Researcher: Which surface does this antibody Fv cover on its target, the group-specific protein from Bacillus?

The target sequence is MTFEDNRKLGIQQGCIVITDQSQYLVVKKNENYSLLSIATAECINFEVSLEHLEEMVQVDLKEKIQDIIPPENIKIVAQNRI

The starting design is VH: QVQLQESGPGLVKPSETLSLTCTVSGFSHSNLWIHWVRQAPGKGLEWLGVINSDGTTTYNTPFTSRLTISVDTSKNQFSLKLSSVTAADTAVYYCAREETSYLDHWGQGTLVTVSS VL: EIVLTQSPDFQSVTPKEKVTITCRASQSVSSLLHWYQQKPDQSPKLLIKHATQLVSGIPSRFSGSGSGTDFTLTINSLEAEDAATYYCQQNRNNRATFGQGTKLEIK

A model of the two together, with the target as the first chain:
């Protein structure tokens, strides 16, 4: 009994992690990684390596990861109507 | 705004079952994690357990033989049952909601006295 | 089980002084350590989330610091209304634990 998920994307610096509750930007701080909430701009400071961050989201924050958007698929656009 | 309200009998006889309900409203998402915490008079906070709205539970180890936490998702009601109570179970009982690891909203608490 | 040990258990403090309360975890909790204030006959109230983040509506004289295993709650210029019991809390592995509490009284 094995499970394969060919759509699995690894968490990396600069990706966006989409969960059932939030959207997070993965940021680096002092050789460790943290999550910046897109909606609130609040940072959850983990002191973990990149490869443990997925577990932190699912186990400690108790959010289900739905998608991981790699940095090369992300563009920040400033739209100024003012 | 999230609101939690404990309810149940304030007096329970020794050896009987303590039964409490927590009603939760005002939440913005349905993935609720509800903790039960108690506090004996003059004492600190004692964690009893947690339940997710999907029914998944974790109990504090000393209570595993006597404690049942359950949920009725149609009513957003979370229940606590503690069997075979003694005077040591006299406490204020709180329910509280977890958000990103912390307990951001607490009920007002309900005092349960175990006495003959 | 992650044990949280607070220090001191009790402190009698002169108004307007600085108060420091520590919380030590038996294993790392990253920044997922939270502080609560409880006044007599009231529910606990969240003060500091994620070790350092002040909750909206909490006076700025409260601050938190630390990560990993060693954490500090600081009250700059204590006011009479700050007389209360303070608890740290963590929630790793879906098992919450609280520190034993620190009771502050006004001299």
């Amino acid at each position: 009994m094995t499970f394969e998920d060919n759509r699995k994307l690894g968490i990396q610096q600069g990706c966006i992690v989409i969960t059932d509750q939030s959207q997070y930007l993965v940021v680096k701080k002092n050789e460790n990684y943290s999550l910046l909430s897109i909606a609130t701009a609040e940072c959850i400071n983990f002191e973990v390596s990149l490869e443990h961050l997925e577990e932190m989201v699912q186990v400690d924050l108790k959010e289900k990861i739905q998608d991981i958007i790699p940095p090369e698929n992300i563009k920040i656009v400033a739209q100024n109507r003012i | 705004q999230v609101q939690l309200q404990e309810s149940g009998p304030g007096l329970v006889k020794p050896s009987e079952t303590l039964s409490l309900t927590c009603t939760v409203s005002g939440f913005s998402h349905s993935n609720l994690w509800i903790h039960w915490v108690r506090q004996a008079p003059g004492k600190g906070l004692e964690w009893l357990g947690v339940i997710n709205s999907d029914g998944t539970t974790t109990y504090n180890t000393p209570f595993t033989s006597r404690l049942t936490i359950s949920v009725d998702t149609s009513k957003n009601q979370f229940s606590l049952k503690l069997s075979s109570v003694t005077a040591a179970d006299t406490a204020v009982y709180y329910c509280a909601r977890e958000e990103t690891s912390y307990l951001d909203h607490w009920g007002q608490g309900t005092l349960v006295t175990v006495s003959s | 089980e992650i044990v949280l040990t607070q220090s001191p258990d009790f402190q009698s403090v002169t108004p307007k002084e600085k108060v420091t309360i520590t919380c030590r975890a038996s294993q790392s909790v990253s920044s997922l350590l939270h502080w609560y204030q409880q006044k007599p006959d009231q529910s606990p109230k969240l003060l500091i989330k994620h070790a350092t983040q002040l909750v909206s509506g909490i006076p700025s004289r409260f601050s938190g610091s630390g990560s990993g295993t060693d954490f500090t709650l600081t009250i700059n210029s204590l006011e009479a209304e700050d007389a209360a019991t303070y608890y740290c809390q963590q929630n790793r592995n879906n098992r919450a634990t609280f520190g034993q509490g620190t009771k502050l009284e006004i001299k």

Modeller: It covers a patch of strands, loops and helix, including the stretch from Glu42 to Phe46, the mostly charged run from Asp60 to Glu63, and the area around Gln21. Binder residues carry H: or L: for the heavy or light chain, target residues have no prefix, and numbering is sequential along each chain. All structures and effects on binding here are computed predictions, plausible but unmeasured.

Researcher: Would the L:Q53T/L:N94L variant be preferred over the starting design?

Modeller: No, the start is predicted to bind far better and remains the working design. There, L:Gln53 hydrogen-bonds to the Cys43 backbone, while L:Asn94 hydrogen-bonds to Lys62 and rests against it. The variant cannot be placed reliably on the target, so its contacts offer no explanation, and neither edit can be blamed alone.

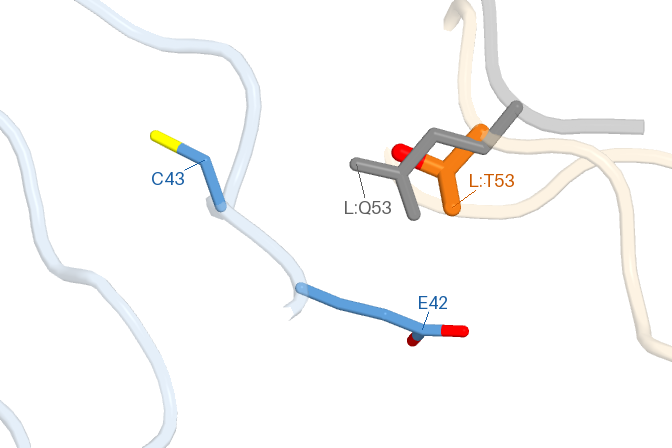
L:Q53T is shown near Glu42 and Cys43, with the old side chain gray, the new one orange and target residues blue. Dashes in these pictures mark polar contacts in a single prediction; only those that persist from model to model count as bonds in the text.

Researcher: Is the H:T100S variant predicted to be the better binder?

Modeller: Yes, it is predicted better and becomes the working design. In CDR-H3, H:Thr100 only grazes Tyr24, Leu61 and Glu63, whereas serine hydrogen-bonds to Glu63. That bond may outweigh two losses elsewhere: the H:His29 hydrogen bond to Gln21 and the L:Lys49 salt bridge with Glu42.

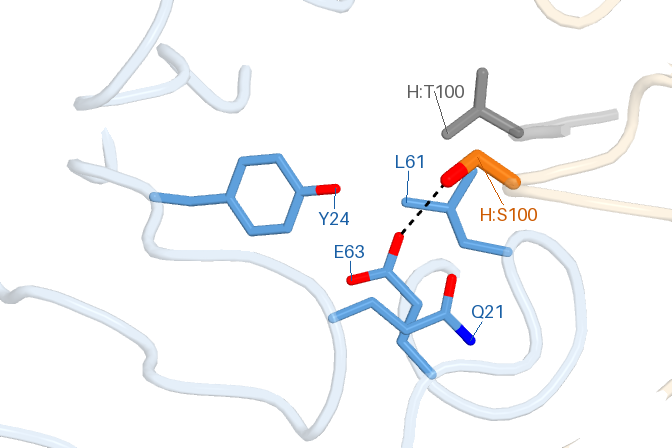
H:T100S is shown with Gln21, Tyr24, Leu61 and Glu63.

Researcher: Would you expect L:Q53T alone to help engagement?

Modeller: Yes, it is expected to help, and it is carried forward. This CDR-L2 residue gives up its bond to the Cys43 backbone but still lies against Glu42, and the L:Lys49 salt bridge returns. The shorter side chain may leave room for that pairing. This also casts suspicion on L:N94L in the earlier pair.

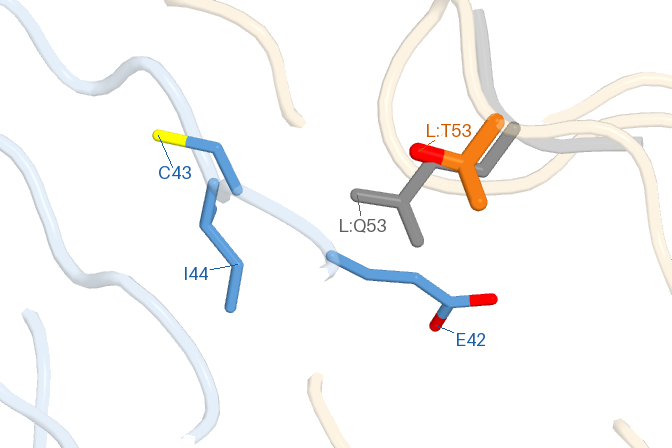
L:Q53T is shown beside Glu42, Cys43 and Ile44.

Researcher: If the H:H29P/L:S31M variant were made, would it lose grip?

Modeller: Yes, its predicted grip loosens. Proline loses the contact H:His29 makes with Gln21, and methionine touches Asn45 without the backbone hydrogen bond of L:Ser31. Either loss could be responsible.

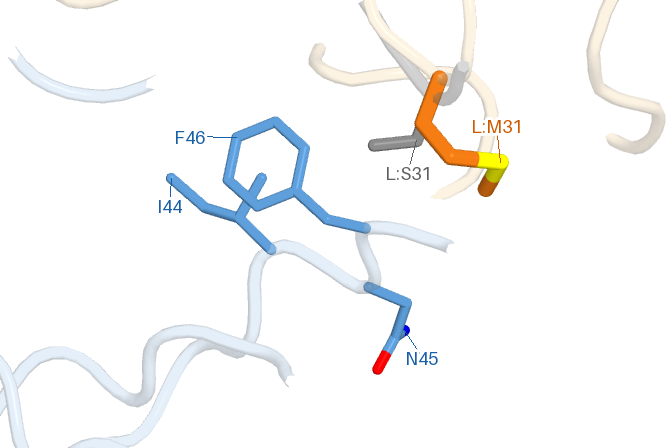
L:S31M is shown with Ile44, Asn45 and Phe46.

Researcher: Would H:N31D be preferred over the working design?

Modeller: No, the working design is predicted to bind better. H:Asn31 in CDR-H1 hydrogen-bonds to Asp20 and the Lys62 backbone. Aspartate instead puts a negative charge beside Asp20, and the repulsion probably outweighs its new salt bridge with Lys64.

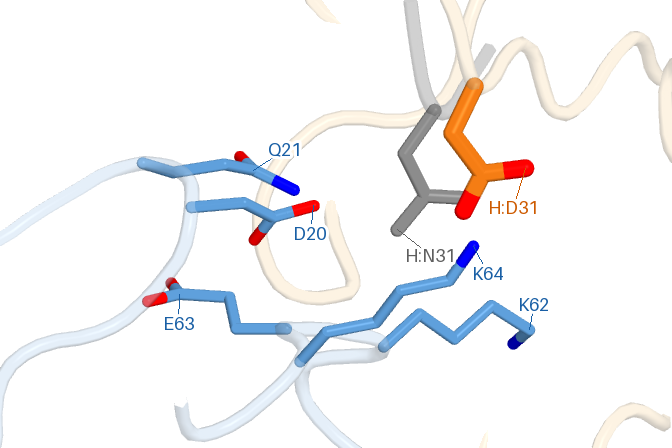
H:N31D is shown near Asp20, Lys62 and Lys64.

Researcher: Is L:S30G predicted to give the better binder?

Modeller: No, it is predicted worse. L:Ser30 in CDR-L1 hydrogen-bonds to the Phe46 backbone, while glycine only brushes Asn45 and Phe46. New backbone bonds form elsewhere, but H:Asn31 loses its hydrogen bonds. Having no side chain may leave the light-chain loop less well anchored.

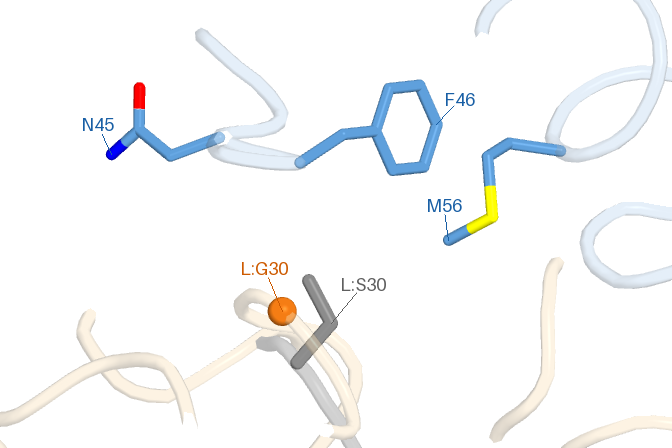
L:S30G is shown with Asn45, Phe46 and Met56.

Researcher: Would you expect H:E99K/H:S100K to help?

Modeller: Yes, the pair is expected to help, and both edits join the working design. H:Lys100 forms a salt bridge with Glu63 and reaches Ser22 and Tyr24 with hydrogen bonds, where serine bonds only to Glu63. H:Lys99 loses the glutamate's contact with Gln21 and finds no lasting partner. The contacts point to H:Lys100, though the neighboring charge reversal may also suit this acidic patch.

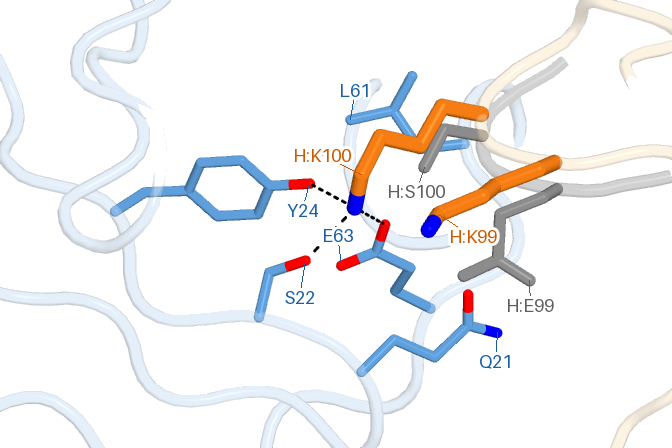
H:E99K/H:S100K is shown with Gln21, Ser22, Tyr24 and Glu63.

Researcher: Would an H:K100P variant lose grip on the target?

Modeller: Yes, its modelled grip loosens greatly. Proline sits against Leu61 and Lys62 but cannot replace the lysine's bonds to Ser22, Tyr24 and Glu63. Light-chain contacts with Phe46 also disappear, suggesting that the disturbance spreads across the interface.

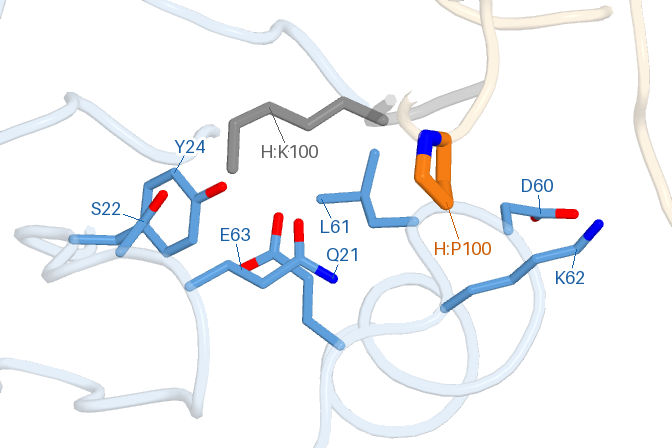
H:K100P is shown among Ser22, Tyr24, Leu61, Lys62 and Glu63.

Researcher: Would H:W33D be preferred for engaging the target?

Modeller: No, neither version is predicted to bind better, so tryptophan stays. H:Trp33 leans on Lys62, which aspartate hardly reaches, and H:Asn31 and L:Asn94 also lose some contact with that lysine. This packing appears dispensable.

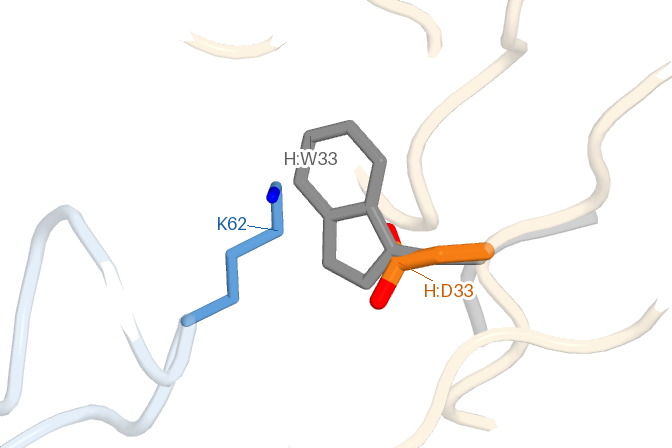
H:W33D is shown beside Lys62.

Researcher: Is the L:S30K variant predicted to be the better binder?

Modeller: No, it is predicted comparable and is not kept. The hydrogen bond to the Phe46 backbone gives way to packing against Val48. Unlike glycine, lysine has a long hydrocarbon stem that may compensate for the lost bond.

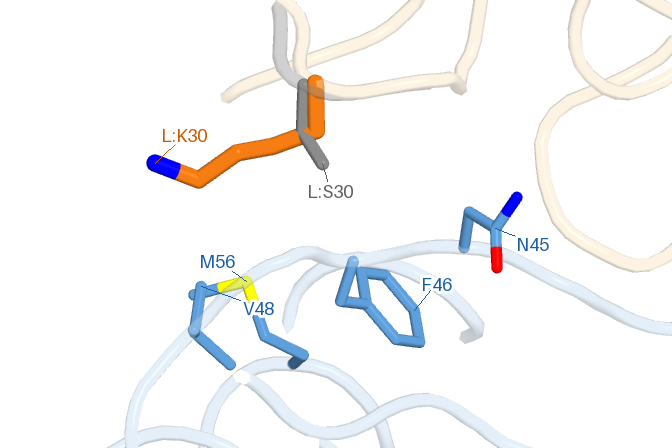
L:S30K is shown with Phe46, Val48 and Met56.

Researcher: Would you expect H:E98Q to help engagement?

Modeller: No, it is expected to hinder it. H:Glu98 in CDR-H3 lies against Lys62 and forms a salt bridge with it, while glutamine only skims Asp60 and Lys62. Since the two side chains are similar in size, the missing charge is the likely cause.

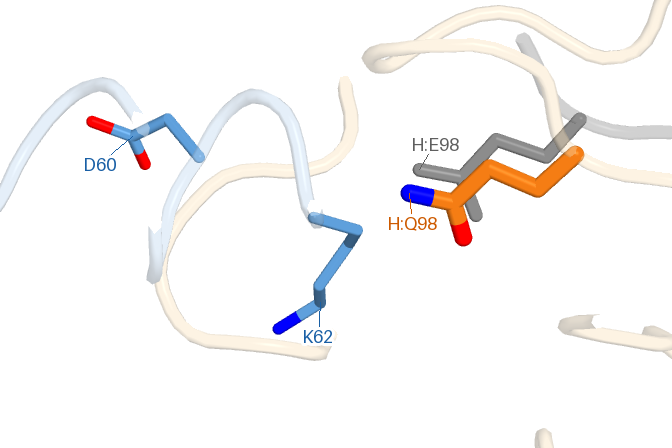
H:E98Q is shown with Asp60 and Lys62.

Researcher: If L:S30Y were made, would the binder lose grip?

Modeller: No, its predicted grip stays about the same, and serine is retained. Tyrosine trades the Phe46 backbone bond for contact with Val48 and Met56. Again, nonpolar packing seems an even exchange.

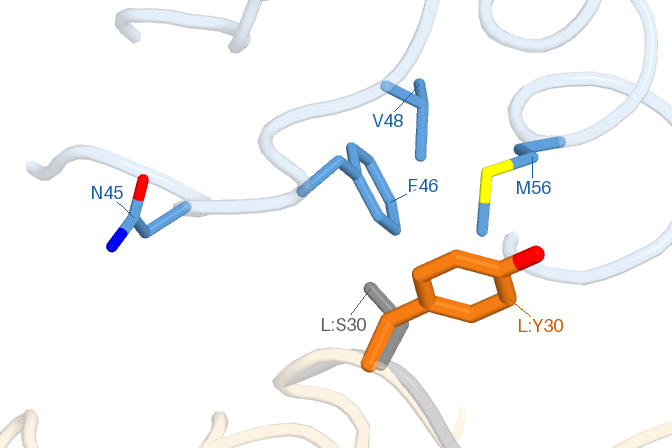
L:S30Y is shown near Phe46, Val48 and Met56.

Researcher: Would H:K100V/L:T52S be preferred over the working design?

Modeller: No, the working design is predicted to bind far better. Valine touches Leu61 but loses all of the lysine's polar bonds. L:Ser52 gains a hydrogen bond to Asn45 where threonine has no stable contact, yet light-chain contacts with Phe46 and Glu42 are lost. The edits are not separated, but the proline result makes losing H:Lys100 the likelier cause.

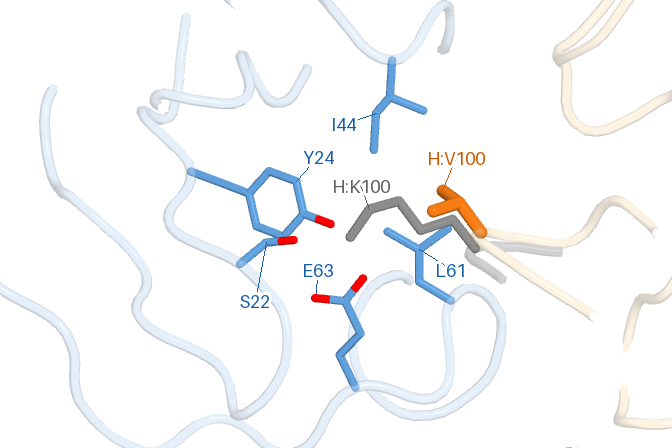
H:K100V is shown with Ser22, Tyr24, Leu61 and Glu63.

Researcher: Is H:N31Y predicted to bind better?

Modeller: No, it is predicted comparable, so asparagine stays. Tyrosine gives up the bonds to Asp20 and the Lys62 backbone and makes no consistent contact. Those bonds therefore seem optional, which supports charge repulsion as the trouble with aspartate here.

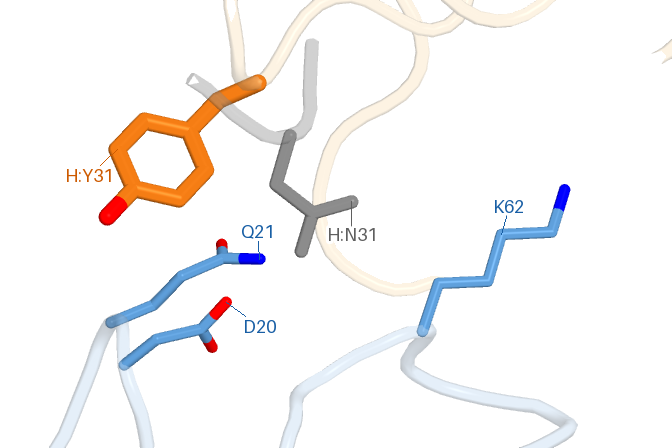
H:N31Y is shown near Asp20, Gln21 and Lys62.

Researcher: Would you expect L:T53Y to help this binder?

Modeller: No, predicted engagement seems unaffected, and threonine stays. Tyrosine keeps the Glu42 contact, adds packing against Cys43 and hydrogen-bonds to its backbone. The contacts do not explain why this brings no gain, though glutamine also makes that bond without any advantage.

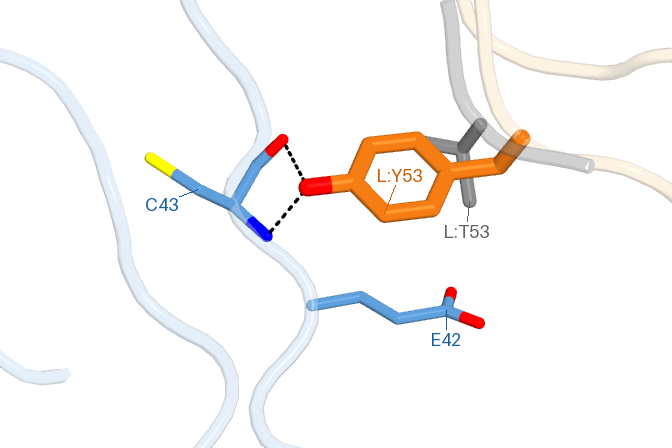
L:T53Y is shown beside Glu42 and Cys43.

Researcher: Would the L:S30L/L:N94W variant lose grip?

Modeller: No, its computed grip is about the same, and the pair is not adopted. Leucine exchanges the Phe46 backbone bond for packing against Val48 and Met56. In CDR-L3, tryptophan still rests on Lys62 but hydrogen-bonds to the Val59 backbone instead of that lysine. Both may be even trades, or their effects may cancel.

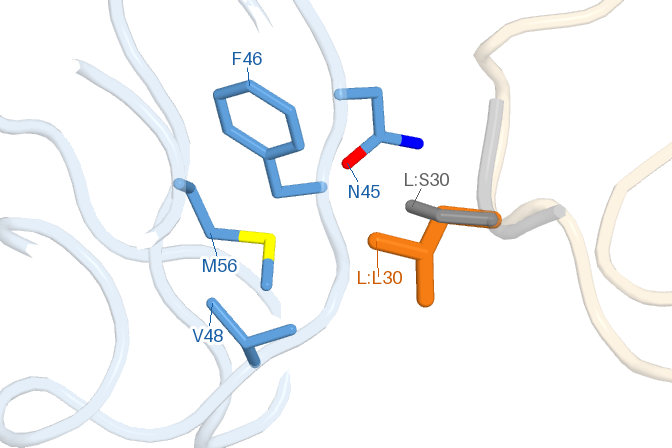
L:S30L is shown with Phe46, Val48 and Met56.

Researcher: Would H:K100D/H:S101T be preferred for engaging the target?

Modeller: No, the working design is predicted to bind far better. Aspartate removes the lysine's bonds and sets a negative charge near Glu63. H:Thr101 settles against Leu61, where serine only grazes Asp60, while H:Glu98 and L:Asn94 lose their packing against Lys62. The charge reversal probably dominates, although it is not isolated here.

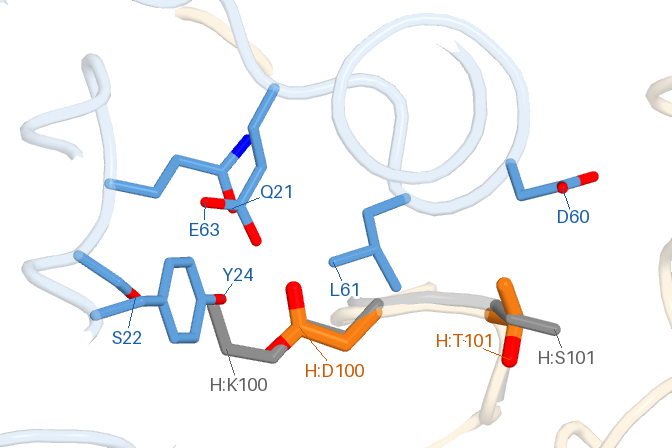
H:K100D/H:S101T is shown with Ser22, Tyr24, Asp60, Leu61 and Glu63.

Researcher: Is the L:S31L/L:H50V variant predicted to be the better binder?

Modeller: No, it is predicted far worse. Leucine contacts Asn45 and Phe46 but lacks the serine's hydrogen bond to the Asn45 backbone. Valine scarcely reaches Ile44, which L:His50 presses against, and the contacts of L:Ser30 and L:Thr53 go too. Either edit could unsettle the light chain along this stretch.

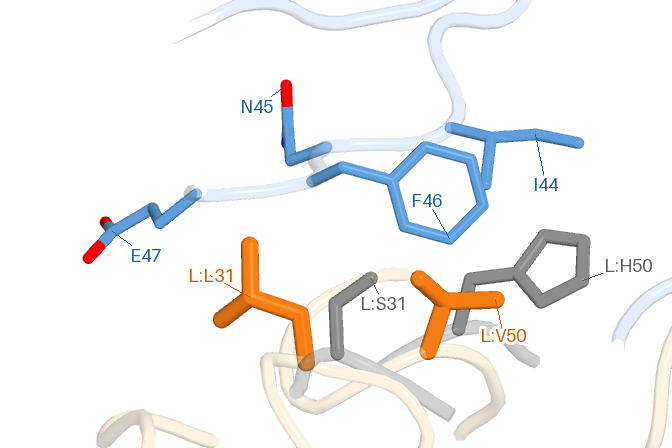
L:S31L/L:H50V is shown with Ile44, Asn45, Phe46 and Glu47.

Researcher: Which design ranks best overall?

Modeller: The working design, which differs from the start by H:E99K/H:T100K/L:Q53T. It is predicted to bind far better than the start, with moderate confidence in the modelled interface.

Its sequence is VH: QVQLQESGPGLVKPSETLSLTCTVSGFSHSNLWIHWVRQAPGKGLEWLGVINSDGTTTYNTPFTSRLTISVDTSKNQFSLKLSSVTAADTAVYYCAREKKSYLDHWGQGTLVTVSS VL: EIVLTQSPDFQSVTPKEKVTITCRASQSVSSLLHWYQQKPDQSPKLLIKHATTLVSGIPSRFSGSGSGTDFTLTINSLEAEDAATYYCQQNRNNRATFGQGTKLEIK

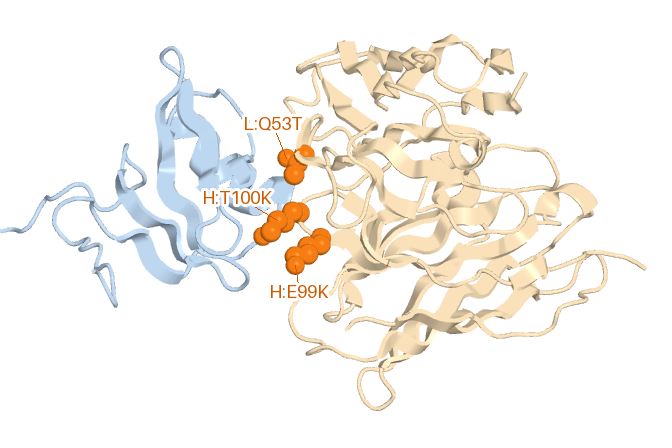
The whole final complex is shown with the target pale blue, the binder pale orange and side chains that differ from the start as orange spheres.

Researcher: What does this target want from a binder?

Modeller: The predictions favor complementary charges in CDR-H3: a lysine at H:100 reaching Glu63, Ser22 and Tyr24, and a glutamate at H:98 pairing with Lys62. On the light chain, they favor threonine over glutamine at L:53, with tyrosine comparable to threonine. L:Lys49 and L:Arg92 form salt bridges with Glu42 and Asp60, though neither is varied. Keeping the small, polar L:Ser31 at Asn45 and the L:His50 ring against Ile44 also looks preferable, as does a hydrogen-bonding side chain at L:94, but that evidence comes from paired edits.

There is more freedom at L:30, where either serine or a larger packing side chain serves, and at H:31 and H:33, whose contacts can be lost with little predicted cost. The predictions disfavor glycine at L:30, a neutral replacement for H:Glu98, short nonpolar residues at H:100, and acidic side chains facing Asp20 or Glu63.